Engineer: This site on Corynebacterium segregation and condensation protein B mixes greasy helical surfaces with charged arginines. How does a minibinder cover the first while accommodating the second?

The target sequence: MEPVSLLRSRLESLLLVADEPTSAEDFARLVDAPVAEVSATLTEIATEFSDRGMGFELREHQGGWRLYTRRQNSETVEAKVLDGAQSRLSRAALETLAVIAYRQPVTRSQVAAVRGVNCDGVMRTLTLRGLIAEVGVTGEIGGAHLYATTELFLEQLGIDSLDALPDLAPLLPEVDQIDIG

The starting binder: MKFVEEAKEFLEKLKEGKKKGDPNAKIAKLQFYYMLSEFGKDLSPEEREEIDKIADEIFEVLQ

In silico complex, binder last:
Amino acid sequence: MEPVSLLRSRLESLLLVADEPTSAEDFARLVDAPVAEVSATLTEIATEFSDRGMGFELREHQGGWRLYTRRQNSETVEAKVLDGAQSRLSRAALETLAVIAYRQPVTRSQVAAVRGVNCDGVMRTLTLRGLIAEVGVTGEIGGAHLYATTELFLEQLGIDSLDALPDLAPLLPEVDQIDIG
Amino acid sequence: MKFVEEAKEFLEKLKEGKKKGDPNAKIAKLQFYYMLSEFGKDLSPEEREEIDKIADEIFEVLQ
Repeated sequence: MEPVSLLRSRLESLLLVADEPTSAEDFARLVDAPVAEVSATLTEIATEFSDRGMGFELREHQGGWRLYTRRQNSETVEAKVLDGAQSRLSRAALETLAVIAYRQPVTRSQVAAVRGVNCDGVMRTLTLRGLIAEVGVTGEIGGAHLYATTELFLEQLGIDSLDALPDLAPLLPEVDQIDIG
Repeated sequence: MKFVEEAKEFLEKLKEGKKKGDPNAKIAKLQFYYMLSEFGKDLSPEEREEIDKIADEIFEVLQ
């Protein structure tokens, strides 16, 4: 099997660590290569991943490229996410998850406004853990992505629907209402 | 001021119970952290320091 080009190898590394969809122009600047060559290489990667049934998908999304797990392997990925749900989230990730759960659908900017800090990294963690997902865009031209909690989030809480989340009227539930069962 | 007092009471009840995997405990934890995000900005620096300690203890109890 012949080695991949240096350009392809570098693009694959950048795709692995990217937090957001990245344009071919931005990749070209980062790797100091012609945009046309970067675009052709990204298309070649996407085609190979699909044709060979690899565990990855490379998609062009809203003018940028982003790496995903292969759709056909969603049950396998969900099994790992459920298994890894016992690994602890940081306190910052839990605070961010709580904001999304109560304010969904929300943008990154709306989450950051409630929390008073940048949440891009923790939102990526929550997305990779399968606890939140993109569910749309705001209705404006150039609208921001909207995020919401997932079915896995409901399973982790042990509830059937979001309606089971308490209203804000009580500040905290009574601890003696917590069943040890 | 009320939020700090409720957080202390909640934490003490959790220490007495030491519950795991209970949906009510996970929901209560989630609600607590949402309220911290919403109302933490209104706290004095002294109250913020106190609530941060309580929030860390709640994090440990329910992990």

Analyst: Its second helix lies across target L94, A98, V99 and Y102, while its third meets target R88 through R91. Every structure and binding effect here is inferred by computation, not observed. Each mutant is compared with the parent, the best design so far.

Engineer: Where does F59→T fall: stronger binder, weaker binder, or no change?

Analyst: Stronger, by prediction. On the third helix, F59 lies against target L89, S90 and R91. Threonine only grazes L89, R91 and L94, while binder A55 gains contact with R91 and binder Q31 and Y33 each lose a contact. A smaller side chain may let the helix settle better. This becomes the parent.

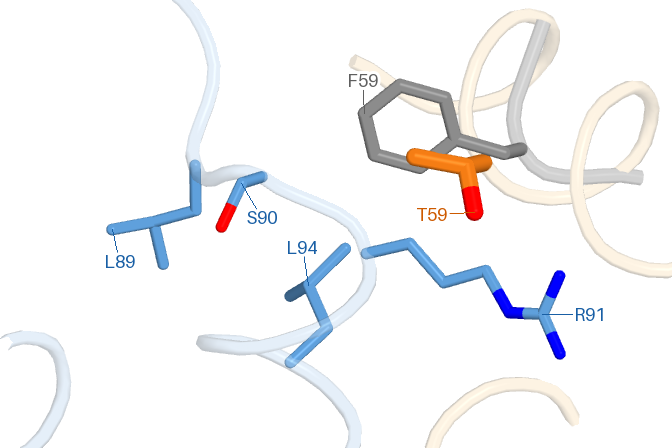
F59→T beside target L89, S90, R91 and L94, with the old side chain gray, the new one orange and target residues blue. These views use one predicted model apiece and draw its polar contacts as dashes; only those that persist from model to model count as bonds in the text.

Engineer: Does E38→D retain less affinity than the parent?

Analyst: Yes, far less is predicted. Binder E38, on the second helix, forms a salt bridge with target R103, and the mutant has no reliable docking. Aspartate keeps the charge but is one carbon shorter, so reach probably matters.

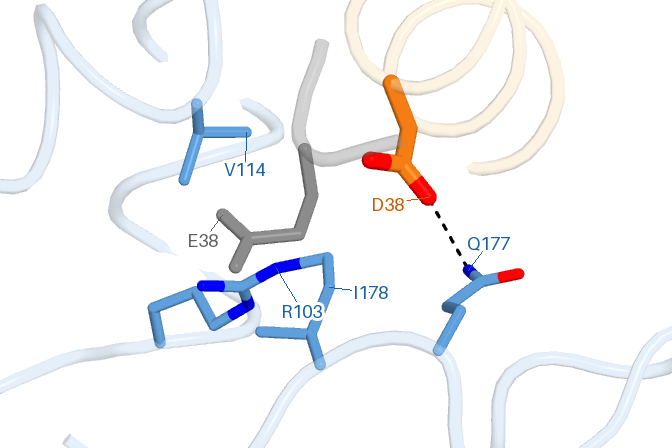
E38→D with target R103, V114, Q177 and I178.

Engineer: True or false: L30→I + Q63→N strengthens binding.

Analyst: False; modelled binding is much weaker. In the parent, second-helix L30 nestles against target L97, A98, Y102 and F153. Terminal Q63 touches target R88 and hydrogen-bonds to the L89 backbone. The mutant finds no convincing placement, so neither substitution can be singled out.

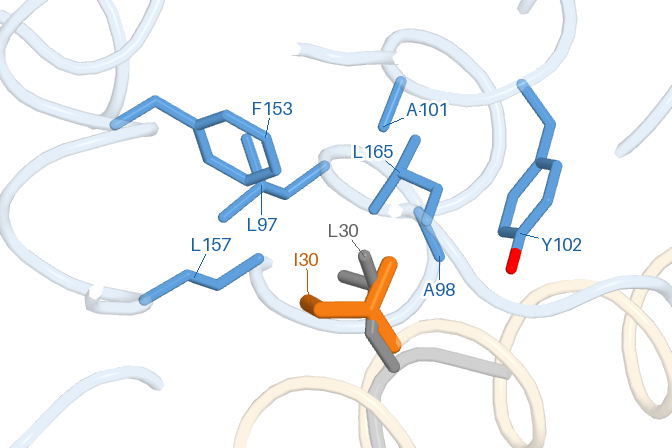
L30→I among target residues including L97, A98, Y102 and F153.

Engineer: Is L30→I + A55→K + Q63→N affinity-enhancing, affinity-reducing, or neutral?

Analyst: Strongly affinity-reducing in the prediction, again without a dependable complex. The added lysine puts a positive charge where binder A55 meets target R91, but the other two substitutions already fare badly without it.

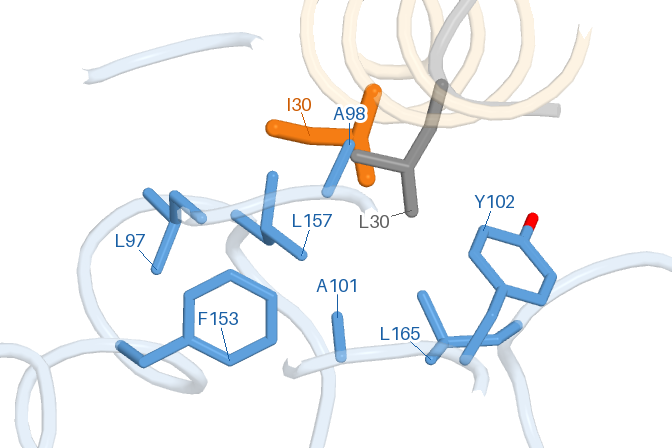
L30→I with target L97, A98, Y102, F153 and their neighbors.

Engineer: What would you anticipate from K13→R + S37→V + Q63→N?

Analyst: Essentially no change in predicted binding, so the parent stays. First-helix position 13 has no lasting target contact either way. On the second helix, valine packs against target E95, V99, V114 and R115, which serine only brushes. Binder N63 keeps target R88 but loses the backbone hydrogen bond. A gain and a loss may cancel.

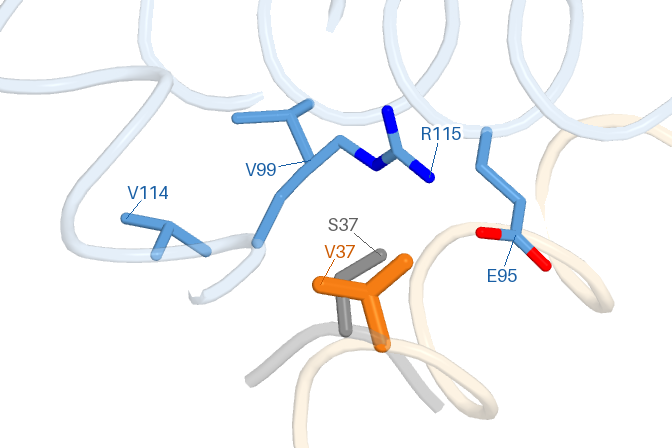
S37→V facing target E95, V99, V114 and R115.

Engineer: Which binds more strongly, L30→I + S37→V or the parent?

Analyst: The mutant is predicted stronger, and both substitutions carry forward. Binder V37 makes the same fuller contacts. Binder I30 keeps target L97 and A98 and trades Y102 and F153 for L157, while binder Q31 regains target P166. Both new side chains are branched and nonpolar, plausibly suiting these surfaces, but neither earns the credit alone. Isoleucine at 30 is evidently acceptable in some combinations.

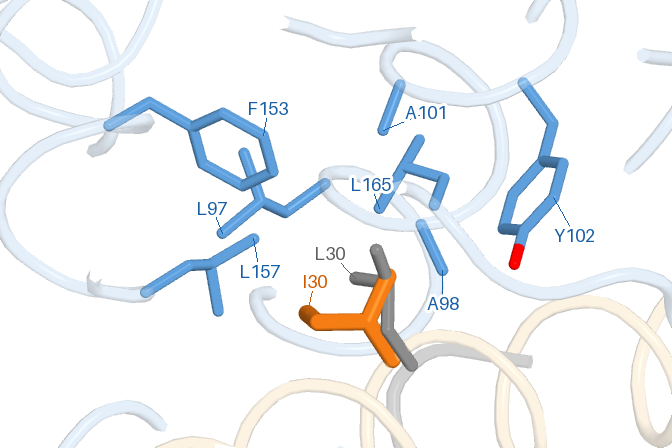
L30→I near target L97, A98, Y102, F153 and L157.

Engineer: And A55→K alone: stronger, weaker, or no change?

Analyst: A far weaker binder, computationally, with no trustworthy docking. Third-helix A55 sits against target R91, so a long, positive lysine probably crowds or repels that arginine.

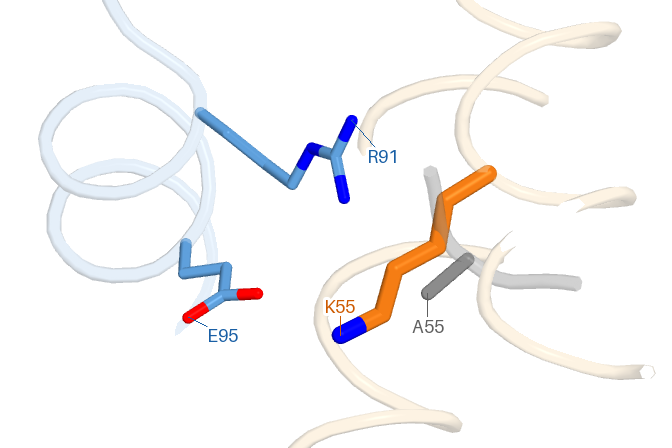
A55→K beside target R91 and E95.

Engineer: Does F3→H + K26→R + F39→H retain less affinity?

Analyst: Yes, much less is expected. Binder F3 and F39, on the first and second helices, both touch target L172. Of the more polar histidines, H3 has no steady partner and H39 merely skims target L171. At second-helix position 26, arginine keeps target L157 but loses lysine's hydrogen bond to the Q156 backbone. Binder T59 also loosens from target R91. Any of these losses could contribute.

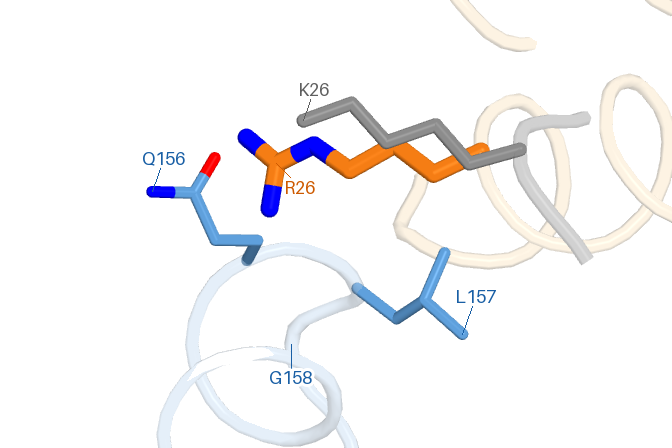
K26→R with target Q156, L157 and G158.

Engineer: True or false: I27→P + Y33→M + Q63→N strengthens binding.

Analyst: True; predicted binding improves greatly, making this the parent. Early in the second helix, where proline is more easily tolerated, P27 keeps target P166 but gives up I159. Flexible M33 covers target L94 and E95 as tyrosine does. Binder N63 holds both target R88 and the L89 backbone bond. The binder shifts, and its R48 no longer sits close to target R91. Relieving that repulsion may help, but the substitutions' shares cannot be separated.

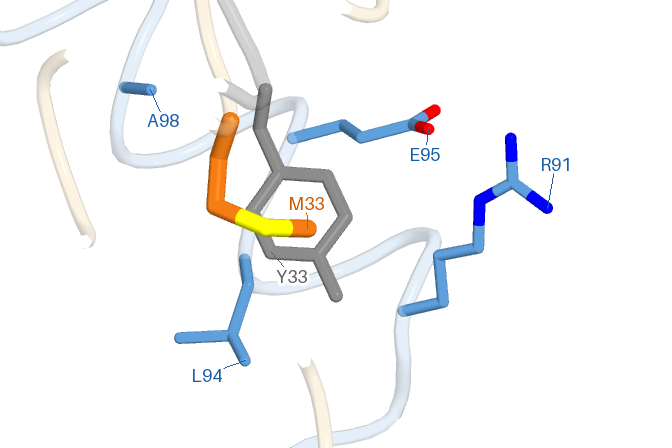
Y33→M with target R91, L94, E95 and A98.

Engineer: How would you classify L62→F: enhancing, reducing, or neutral?

Analyst: Sharply affinity-reducing, as modelled. Neither side chain at this position in the binder's tail steadily touches the target, and binder I30 even gains target F153. The contacts don't explain the drop.

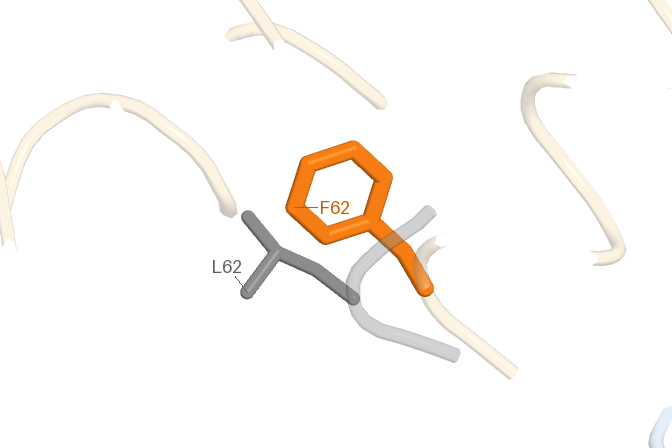
L62→F, with the old binder laid onto the new pose and no target residue near enough to draw.

Engineer: What do you expect from Q31→R + K41→Q + L62→F?

Analyst: A steep predicted decline, with no credible placement. On the parent's second helix, Q31 rests on target P166 and hydrogen-bonds to the D167 backbone, while K41 bonds to the target's V114 backbone. Changing length and charge could disturb both bonds, but L62→F is already damaging alone.

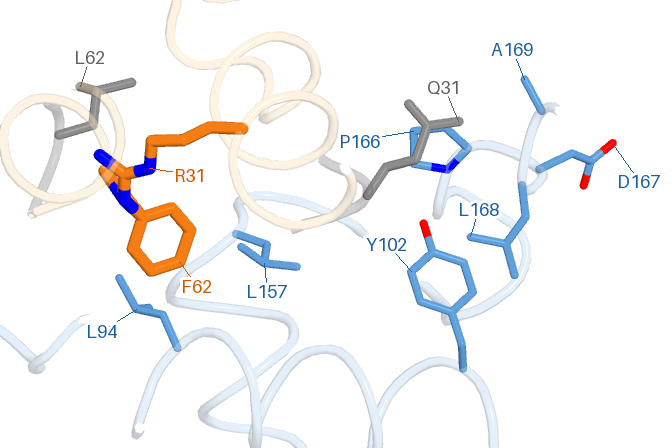
Q31→R and L62→F laid onto the earlier design's pose, with target residues including L94, P166 and D167.

Engineer: Rank K20→A + K41→Q against the parent.

Analyst: The parent is predicted to bind far more strongly, and the mutant's docking is uncertain. First-helix K20 has no persistent target contact, so suspicion falls on losing binder K41's bond to target V114, though that substitution is never isolated.

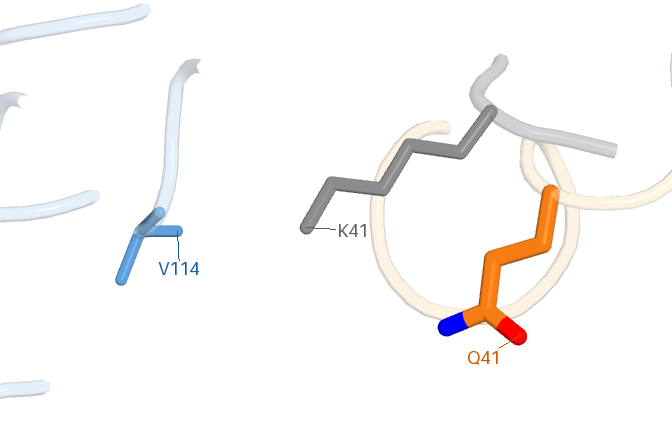
K41→Q laid onto the earlier design's pose, beside target V114.

Engineer: On the current parent, is A55→K stronger, weaker, or no change?

Analyst: Much weaker by prediction, again lacking a reliable complex. Binder A55 still abuts target R91 after the shift, so the same objection of bulk and charge likely applies.

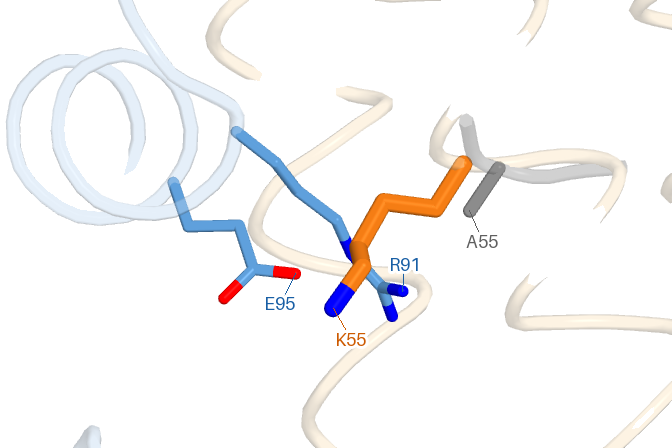
A55→K laid onto the earlier design's pose, near target R91 and E95.

Engineer: Does E6→W + M35→I + A55→K retain less affinity?

Analyst: Yes, far less in the model, with no settled placement. First-helix E6 has no regular target partner, while second-helix M35 leans on target L171. The lysine beside target R91 could account for the decline, leaving the other two unresolved.

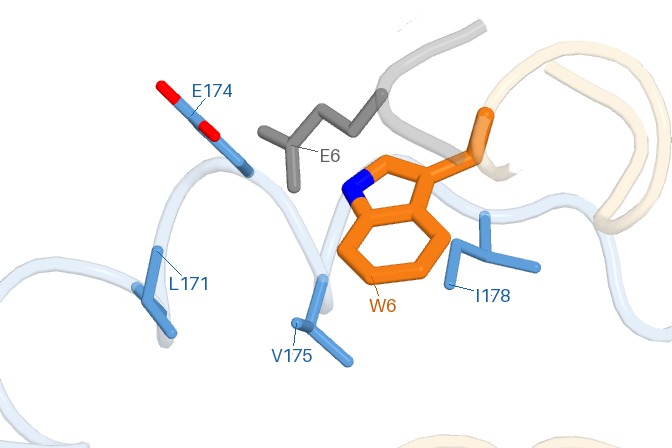
E6→W with target L171, E174, V175 and I178.

Engineer: True or false: D56→L strengthens binding.

Analyst: False; computed binding is far weaker and the docking doubtful. Third-helix D56 forms a salt bridge with target R91 in the starting design but only grazes it in this parent. Its negative charge may still help offset the arginine, which leucine cannot do.

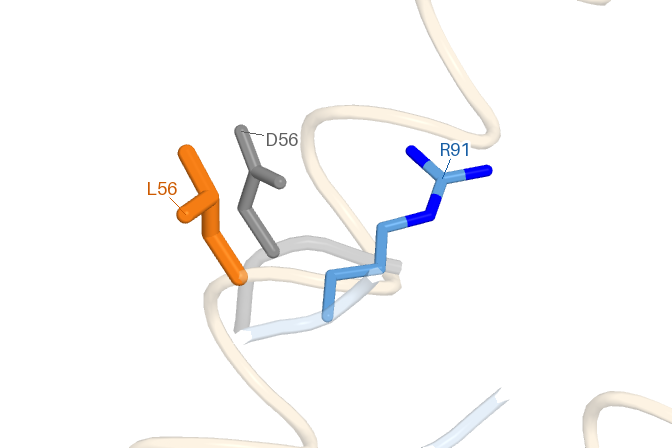
D56→L laid onto the earlier design's pose, beside target R91.

Engineer: Which design comes out best overall?

Analyst: The one carrying I27→P + L30→I + Y33→M + S37→V + F59→T + Q63→N. It has a confidently modelled interface and is predicted to bind far better than the start.

Its sequence: MKFVEEAKEFLEKLKEGKKKGDPNAKPAKIQFMYMLVEFGKDLSPEEREEIDKIADEITEVLN

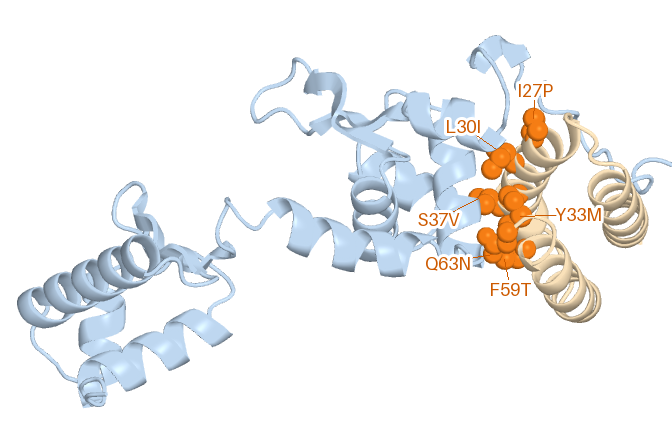
The final complex, with the target pale blue, the binder pale orange and side chains that differ from the start as orange spheres.

Engineer: So what does this target want from a binder?

Analyst: The predictions favor a largely nonpolar second helix: P27 on target P166, I30 on A98 and L157, M33 on L94, M35 on L171, V37 on V99 and V114, and F39 on P173. Binder Y34 spans target A98 to L168 and hydrogen-bonds to R103. Polar binder residues K26, Q31, K41 and N63 bond to the target's backbone, though none is tested alone.

Around the target's arginines, the models favor acids: binder E38 for R103, D52 and nearby D56 for R91, and E60 for R88. Small side chains at binder 55 and 59 suit R91. They disfavor shortening E38, putting lysine at 55 or leucine at 56 and, for reasons unclear, phenylalanine at 62. Combinations deserve separate judgment, since I30 and N63 fare badly as a pair early on, yet both belong to the best design.